Side-chain replacements in a minibinder against an Acidobacteriota PH domain-containing protein

The site on this PH domain-containing protein from Acidobacteriota posed a mixed chemical problem. Its helices offered mostly nonpolar side chains, while the adjoining strands and loops combined aromatic rings with polar groups and exposed backbone. A binder had to cover the oily surface without leaving those polar groups unpaired. Nothing was assayed, and all structures and effects on binding came from a model.

Target sequence: MTTEKIERNKWIDAVGKLISLTQERKLVWRVTYGQATGWDSPPTLYEATYGSKTLRLSGQQLYLVEPESDAAWEFPETEATAHLLEAVQYQIVGVGGFLDELLAEAV

Starting sequence of the 79-residue binder: MDSLLDNPLFQRFAEELRERLGPDMISEDQIAVAFSLFLEYVREVRKRNGDLSDEEIEEQLKRFVRLFAAELRRLQEEQ

Modelled complex:
Amino acid sequence: MTTEKIERNKWIDAVGKLISLTQERKLVWRVTYGQATGWDSPPTLYEATYGSKTLRLSGQQLYLVEPESDAAWEFPETEATAHLLEAVQYQIVGVGGFLDELLAEAV
Amino acid sequence: MDSLLDNPLFQRFAEELRERLGPDMISEDQIAVAFSLFLEYVREVRKRNGDLSDEEIEEQLKRFVRLFAAELRRLQEEQ
């Protein structure tokens, strides 16, 4: 197992904890609105306070933002980040699996 | 600066969704999430079928909203 694979697994595990906290509603997300520029722009941002820091999720891009700085640290993108997005969206709206079913039946 | 609330497609989507569900049945955050799912759906349709006309987008919007609202109501009734 390479050093890169070990570090990637650590990030997967870290995001996995965020997923669990989100599902348990110990990590509560809210919508913040970004600039909408068309079909390819992410129009919706999600934010949650975790301790003294802010987590920001835009699509599958997850950031850790310090409260009094413009500095943001981007988590390495993994398959777990897509699952976090699903958990966040489910926490807010309560509908899961709908898109997959719709796409499987449509076009 | 501009926000999602100023986006004409979002405004159209939100209008249709609120009309289907009733004005107090869905929050602004929930509408924003639903819209994000709609955009993901449309992006996938475009990949499969090519670009959509404005009329086709409106058709997909109405279809998505109808099915999404029905699913949300069903889940809420199941508790």
């Amino acid at each position: 197992m390479t050093t890169e694979k070990i570090e990637r697994n650590k990030w997967i595990d870290a995001v996995g904890k965020l997923i669990s906290l989100t599902q348990e509603r110990k990590l509560v997300w809210r919508v913040t609105y970004g600039q909408a520029t068309g079909w390819d722009s992410p129009p919706t941002l999600y934010e949650a306070t975790y301790g003294s820091k802010t987590l920001r999720l835009s699509g599958q891009q997850l950031y850790l933002v310090e409260p009094e700085s413009d500095a943001a640290w981007e988590f390495p993108e993994t398959e777990a980040t897509a699952h976090l997005l699903e958990a966040v969206q489910y926490q807010i709206v309560g509908v899961g699996g709908f898109l997959d079913e719709l796409l499987a039946e449509a076009v | 600066m501009d926000s999602l609330l100023d986006n004409p497609l979002f405004q159209r989507f939100a209008e249709e969704l609120r009309e289907r569900l009733g004005p107090d049945m869905i929050s602004e955050d929930q509408i924003a999430v639903a819209f994000s799912l709609f955009l993901e759906y449309v992006r996938e349709v475009r990949k499969r079928n090519g670009d959509l006309s404005d009329e086709e987008i409106e058709e997909q919007l109405k279809r998505f909203v109808r099915l999404f609202a029905a699913e949300l109501r069903r889940l809420q009734e199941e508790q």

Initially, the binder's second helix lay against target V31, Y33, Y46, I92 and V93 and extended to target L99 and L103, while its third helix covered target V95, F98 and L102. Every replacement was made in the binder, and each mutant was compared with the working design, the best one up to that point.

S3L and F35Y together left predicted binding about as it was. Loop residue 3 traded a glancing contact with target G34 for equally faint ones with target Q35 and A36, and neither ring at position 35, in the second helix, steadily touched the target. Neither replacement was kept.

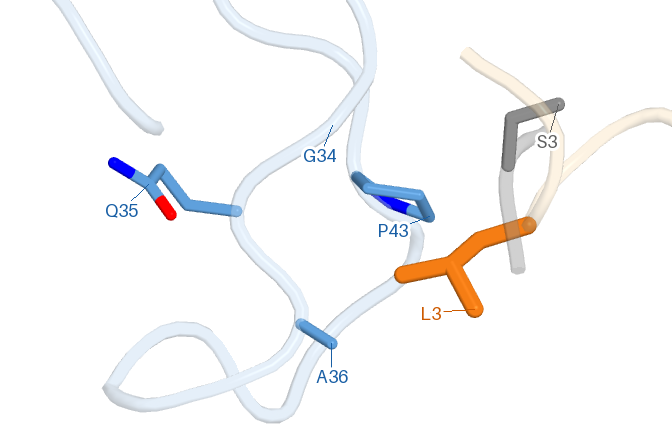
S3L near target G34, Q35, A36 and P43, with the old side chain gray, the new one orange and target residues blue. The close-ups each come from a single predicted structure, whose polar contacts are dashed; some don't hold up in repeat predictions, and the text doesn't count them.

The R46M mutant was predicted to bind about as tightly as the working design. In the second helix, methionine gave up the arginine's salt bridge to target D40 and found no steady partner, suggesting that this charge pair contributed little. Arginine was retained.

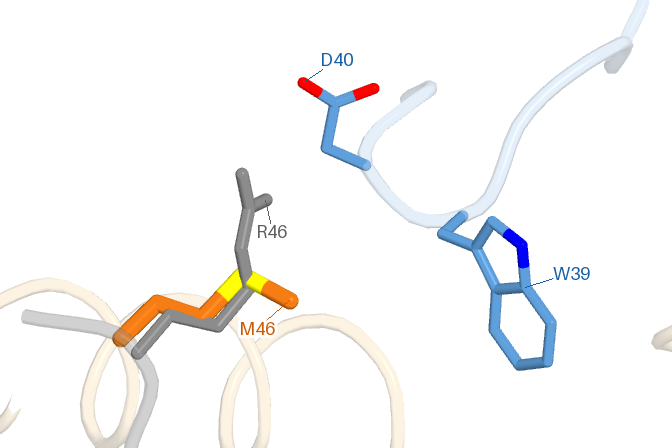
R46M beside target W39 and D40.

Bearing N49L, the binder had essentially unchanged computed affinity. The asparagine, late in the second helix, had brushed target V107, whereas leucine made no lasting contact. The replacement was not adopted.

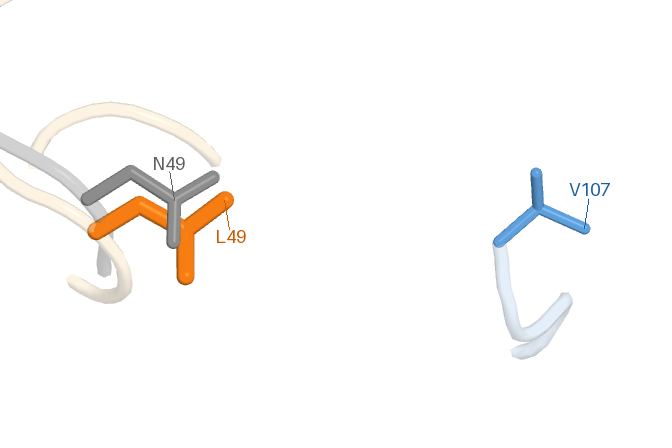
N49L near target V107.

All told, the mutant with R43K, R46S and F68L was predicted to bind more weakly. It could not be placed confidently, so its contacts were unknown. Binder R43 had lacked a steady partner, R46 had paired with target D40, and F68 in the third helix had covered target V93, V95 and F98. Shrinking that ring was a plausible but untested cause, and all three were discarded.

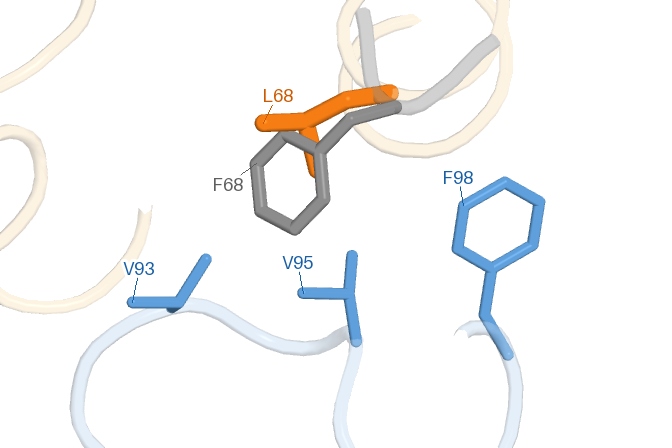
F68L with target V93, V95 and F98.

The modelled effect of S3F with L9R was to strengthen binding. Phenylalanine lost the serine's faint contact with target G34, but arginine in the first helix reached target G38 and W39, which leucine had not. Binder L61 also met W39. Fuller coverage of this tryptophan may have helped, although the replacements were not separated. This mutant became the working design.

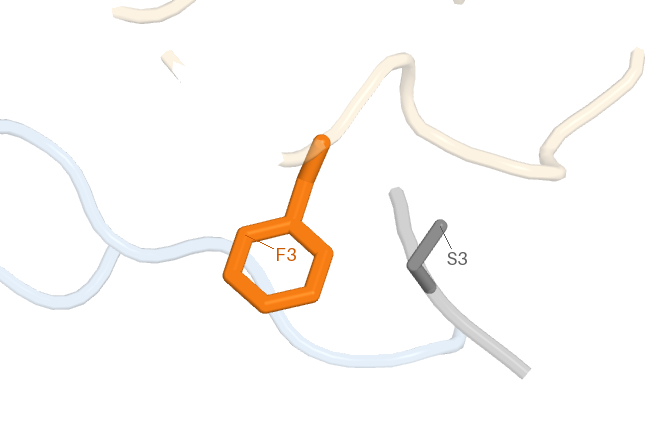
S3F, with the old binder laid onto the new pose and no target residue close enough to draw.

With I57M and R63K, both in the third helix, predicted affinity stayed about level. Methionine rested on target W39 as isoleucine had, while lysine lost the salt bridge to target E105 and only grazed target L102. Binder L61 left W39. Another charge pair thus appeared dispensable, and neither change was kept.

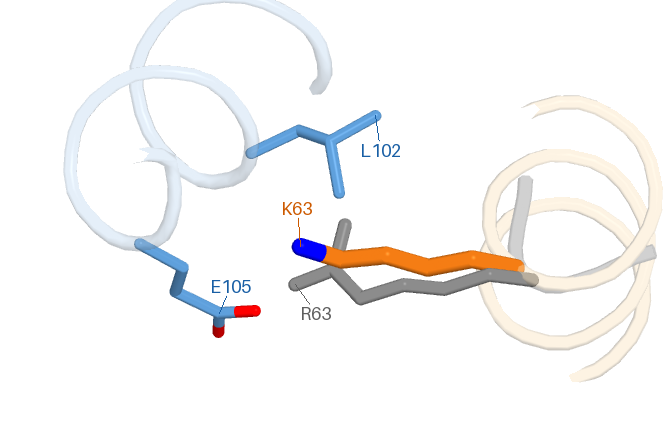
R63K near target L102 and E105.

Bearing M1S, E28D and L39H, the binder was predicted to hold the target more strongly. Serine lost the terminal methionine's light contact with target R30 and V31, and aspartate just reached target Y33. In the second helix, histidine preserved the leucine's packing on target W39, added target P43 and hydrogen-bonded to the backbone of target G38. A polar ring plausibly suited a loop offering both rings and free backbone, but it was not tested alone. All three were carried forward.

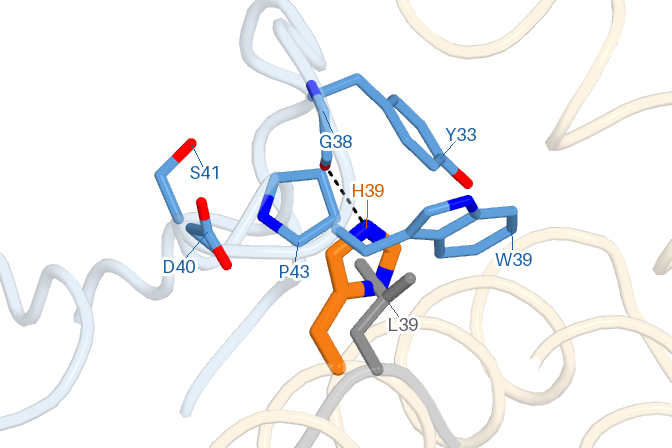
L39H among target Y33, G38, W39, D40, S41 and P43.

Taken together, L4V and R9Y weakened predicted binding. Valine kept the leucine's packing on target Y33 and P43 and its backbone hydrogen bond to target G34, while tyrosine, like arginine, lay on target G38 and W39. The contacts did not explain the decline, and the mutant was dropped.

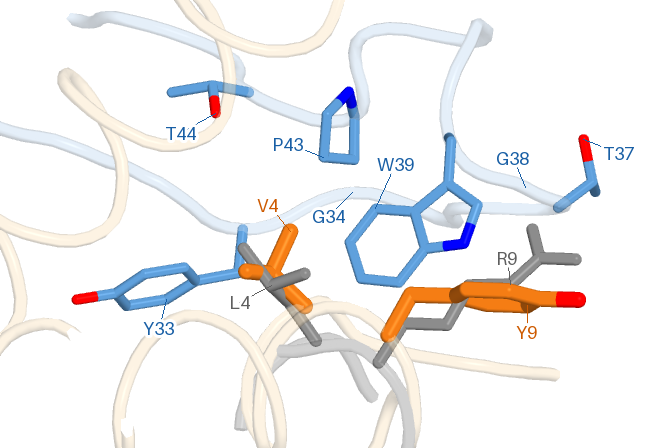
L4V and R9Y near target Y33, G34, G38, W39 and P43.

What R9L did to computed binding was strengthen it. The restored leucine gave up target G38 but now packed on W39. Binder V42 and R43 engaged that tryptophan as F35 and F38 left it, and binder Y41 regained target L99. The benefit may therefore have come from resettling in this particular background, and it cast doubt on arginine's part in the earlier gain. Leucine was kept.

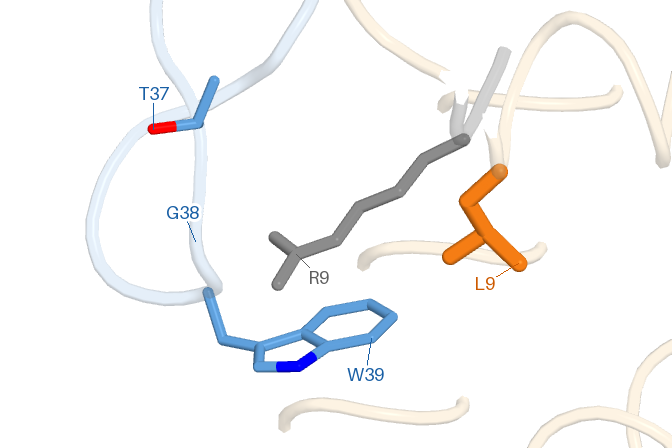
R9L beside target T37, G38 and W39.

The mutant with F3I, F35I and E71I was predicted to bind far less tightly. Residue 3 remained peripheral, and isoleucine 71 in the third helix added target V95 to the glutamate's contact with F98. However, isoleucine 35 lost the phenylalanine's packing on target P43, and binder H39 lost both P43 and its bond to target G38. A loosened grip on the loop may have outweighed the added nonpolar contact. None was retained.

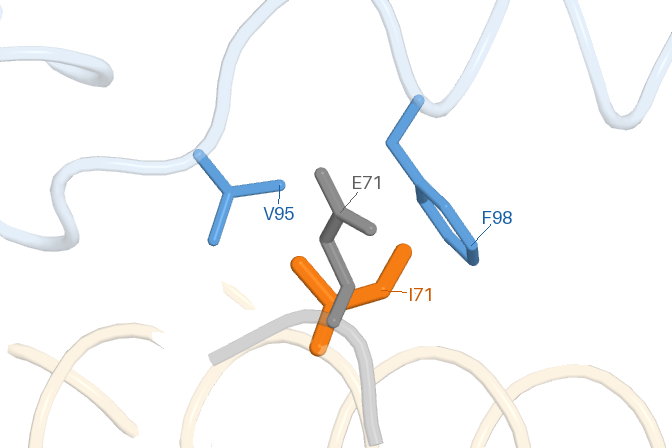
E71I with target V95 and F98.

Carrying D28E, A32V and R48A, all in the second helix, the binder showed much weaker modelled binding. Position 28 lost its backbone hydrogen bond to target Y33, and position 48 its bond to the backbone of target L103. Valine still touched target V31 and Y33, but its extra bulk may have propped the helix away, since binder F35 and H39 both left target P43. The set was rejected.

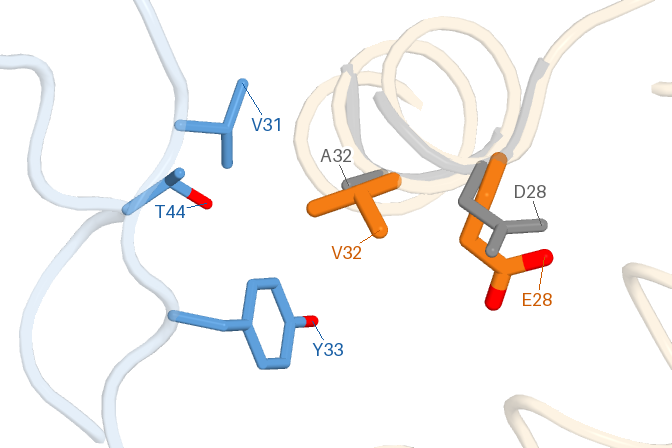
A32V and D28E near target V31, Y33 and T44.

Overall, the Q30Y and H39R mutant was expected to bind far more weakly. Tyrosine extended the glutamine's contact with target V93 to I92 and bonded to the V93 backbone. Arginine bonded to the backbone of target G38 and W39 but lost the histidine's packing on P43. The binder shifted, its F35 also leaving P43 and its A32 leaving target Y33, so the new bonds apparently came at the expense of fit. Neither was kept.

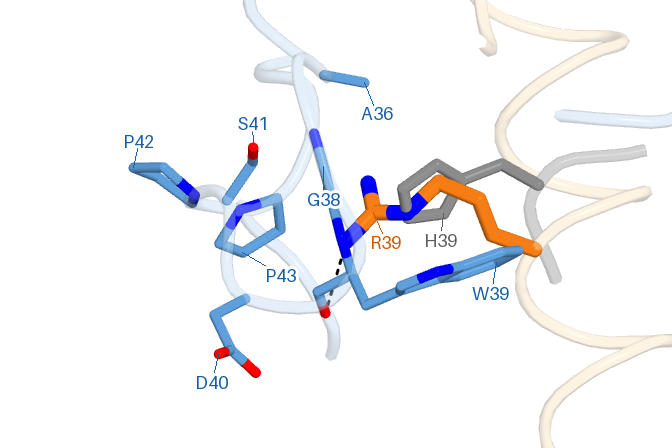
H39R along the target loop, including G38, W39 and P43.

The predicted effect of S36D, N49L and Q60R was stronger binding. In the second helix, serine had hydrogen-bonded to target T44; aspartate instead packed there and bonded to target Y46 and Q89, whose side chains can donate to a carboxylate. Leucine 49 now rested on target V107, which arginine 60 in the third helix only brushed. Because N49L alone had been neutral earlier, aspartate was the likelier contributor, though it was not isolated. All three entered the working design.

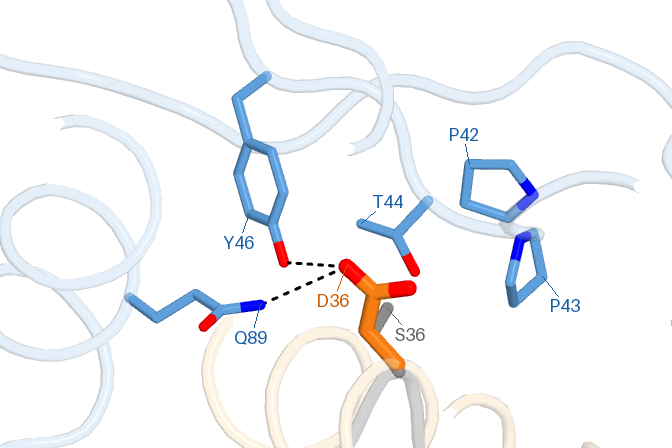
S36D with target P42, P43, T44, Y46 and Q89.

The mutant combining D36H, E40L and R46F had far lower predicted affinity and no reliable placement. These second-helix residues had respectively bonded to target Y46 and Q89, packed on target L99 and lain against target W39. Putting a bulkier ring in the aspartate's polar niche may have been costly, but the cause could not be assigned. The mutant was discarded.

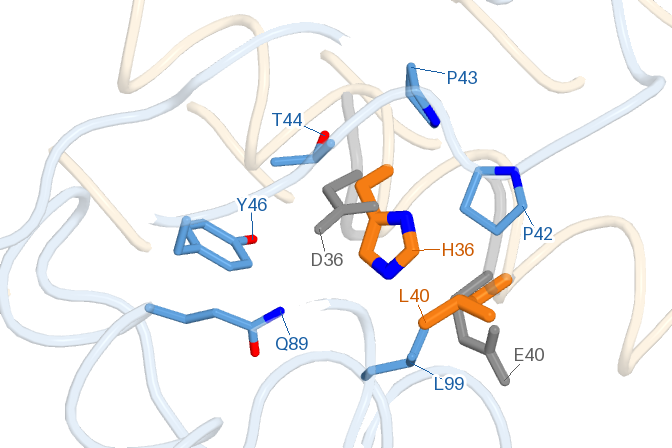
D36H and E40L near target T44, Y46, Q89 and L99.

Bearing N7S and L9R, the binder was modelled to bind with about the same strength. Loop residue 7 lost a marginal contact with target A36. Arginine again added target G38 to the leucine's W39 contact, while binder H39 lost its bonds to the target loop. The preference at position 9 thus seemed to depend on context, and the working design stood.

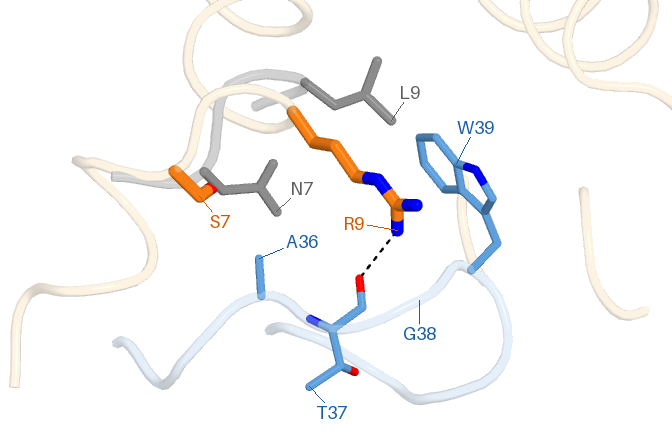
L9R and N7S beside target A36, T37, G38 and W39.

All told, N7E with V33A weakened predicted binding greatly. Glutamate lost only the faint contact with target A36. Valine 33, in the second helix, had nestled among target Y46, Q89, I92 and V93, whereas alanine reached only I92, and neighboring binder Q30 lost V93. An underfilled hollow was the likely explanation, and neither change was kept.

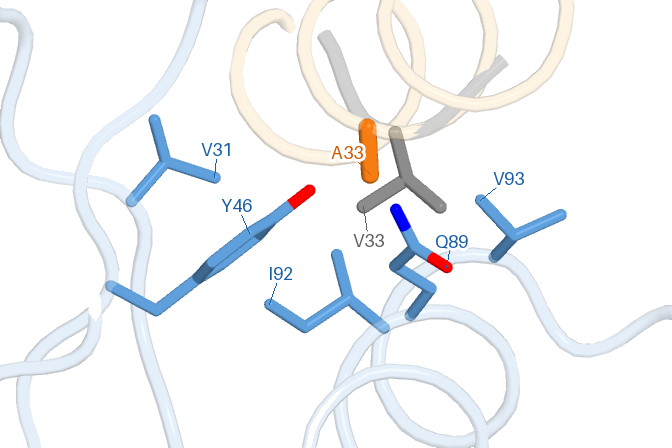
V33A among target V31, Y46, Q89, I92 and V93.

The best design overall carried M1S, S3F, E28D, S36D, L39H, N49L and Q60R. It was predicted to bind far better than the starting design, with a confidently modelled interface.

Final sequence: SDFLLDNPLFQRFAEELRERLGPDMISDDQIAVAFDLFHEYVREVRKRLGDLSDEEIEERLKRFVRLFAAELRRLQEEQ

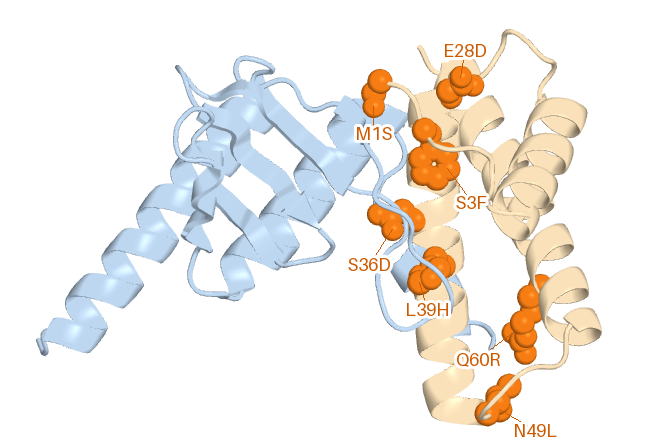
The final complex, with the target pale blue, the binder pale orange and side chains that differ from the start as orange spheres.

The predictions favored an interface centered on the binder's second helix: a small A32 against target V31 and Y33, a branched V33 beside target I92 and V93, and a short hydrogen-bond acceptor, D36, facing target Y46 and Q89. They favored rings at binder positions 35 and 39 against target P43, with H39 also bonding to the loop backbone, and nonpolar cover for target W39 from binder L9, V42 and I57. Binder Y41, F64 and F68 supplied aromatic cover for the target's nonpolar helical surface, though none was varied alone. Salt bridges to target D40 and E105 appeared optional. The changes to avoid, all inferred from combined replacements, were shrinking binder position 33 or 68, enlarging 32 or 36, and giving up the packing on target P43, even for additional contacts elsewhere.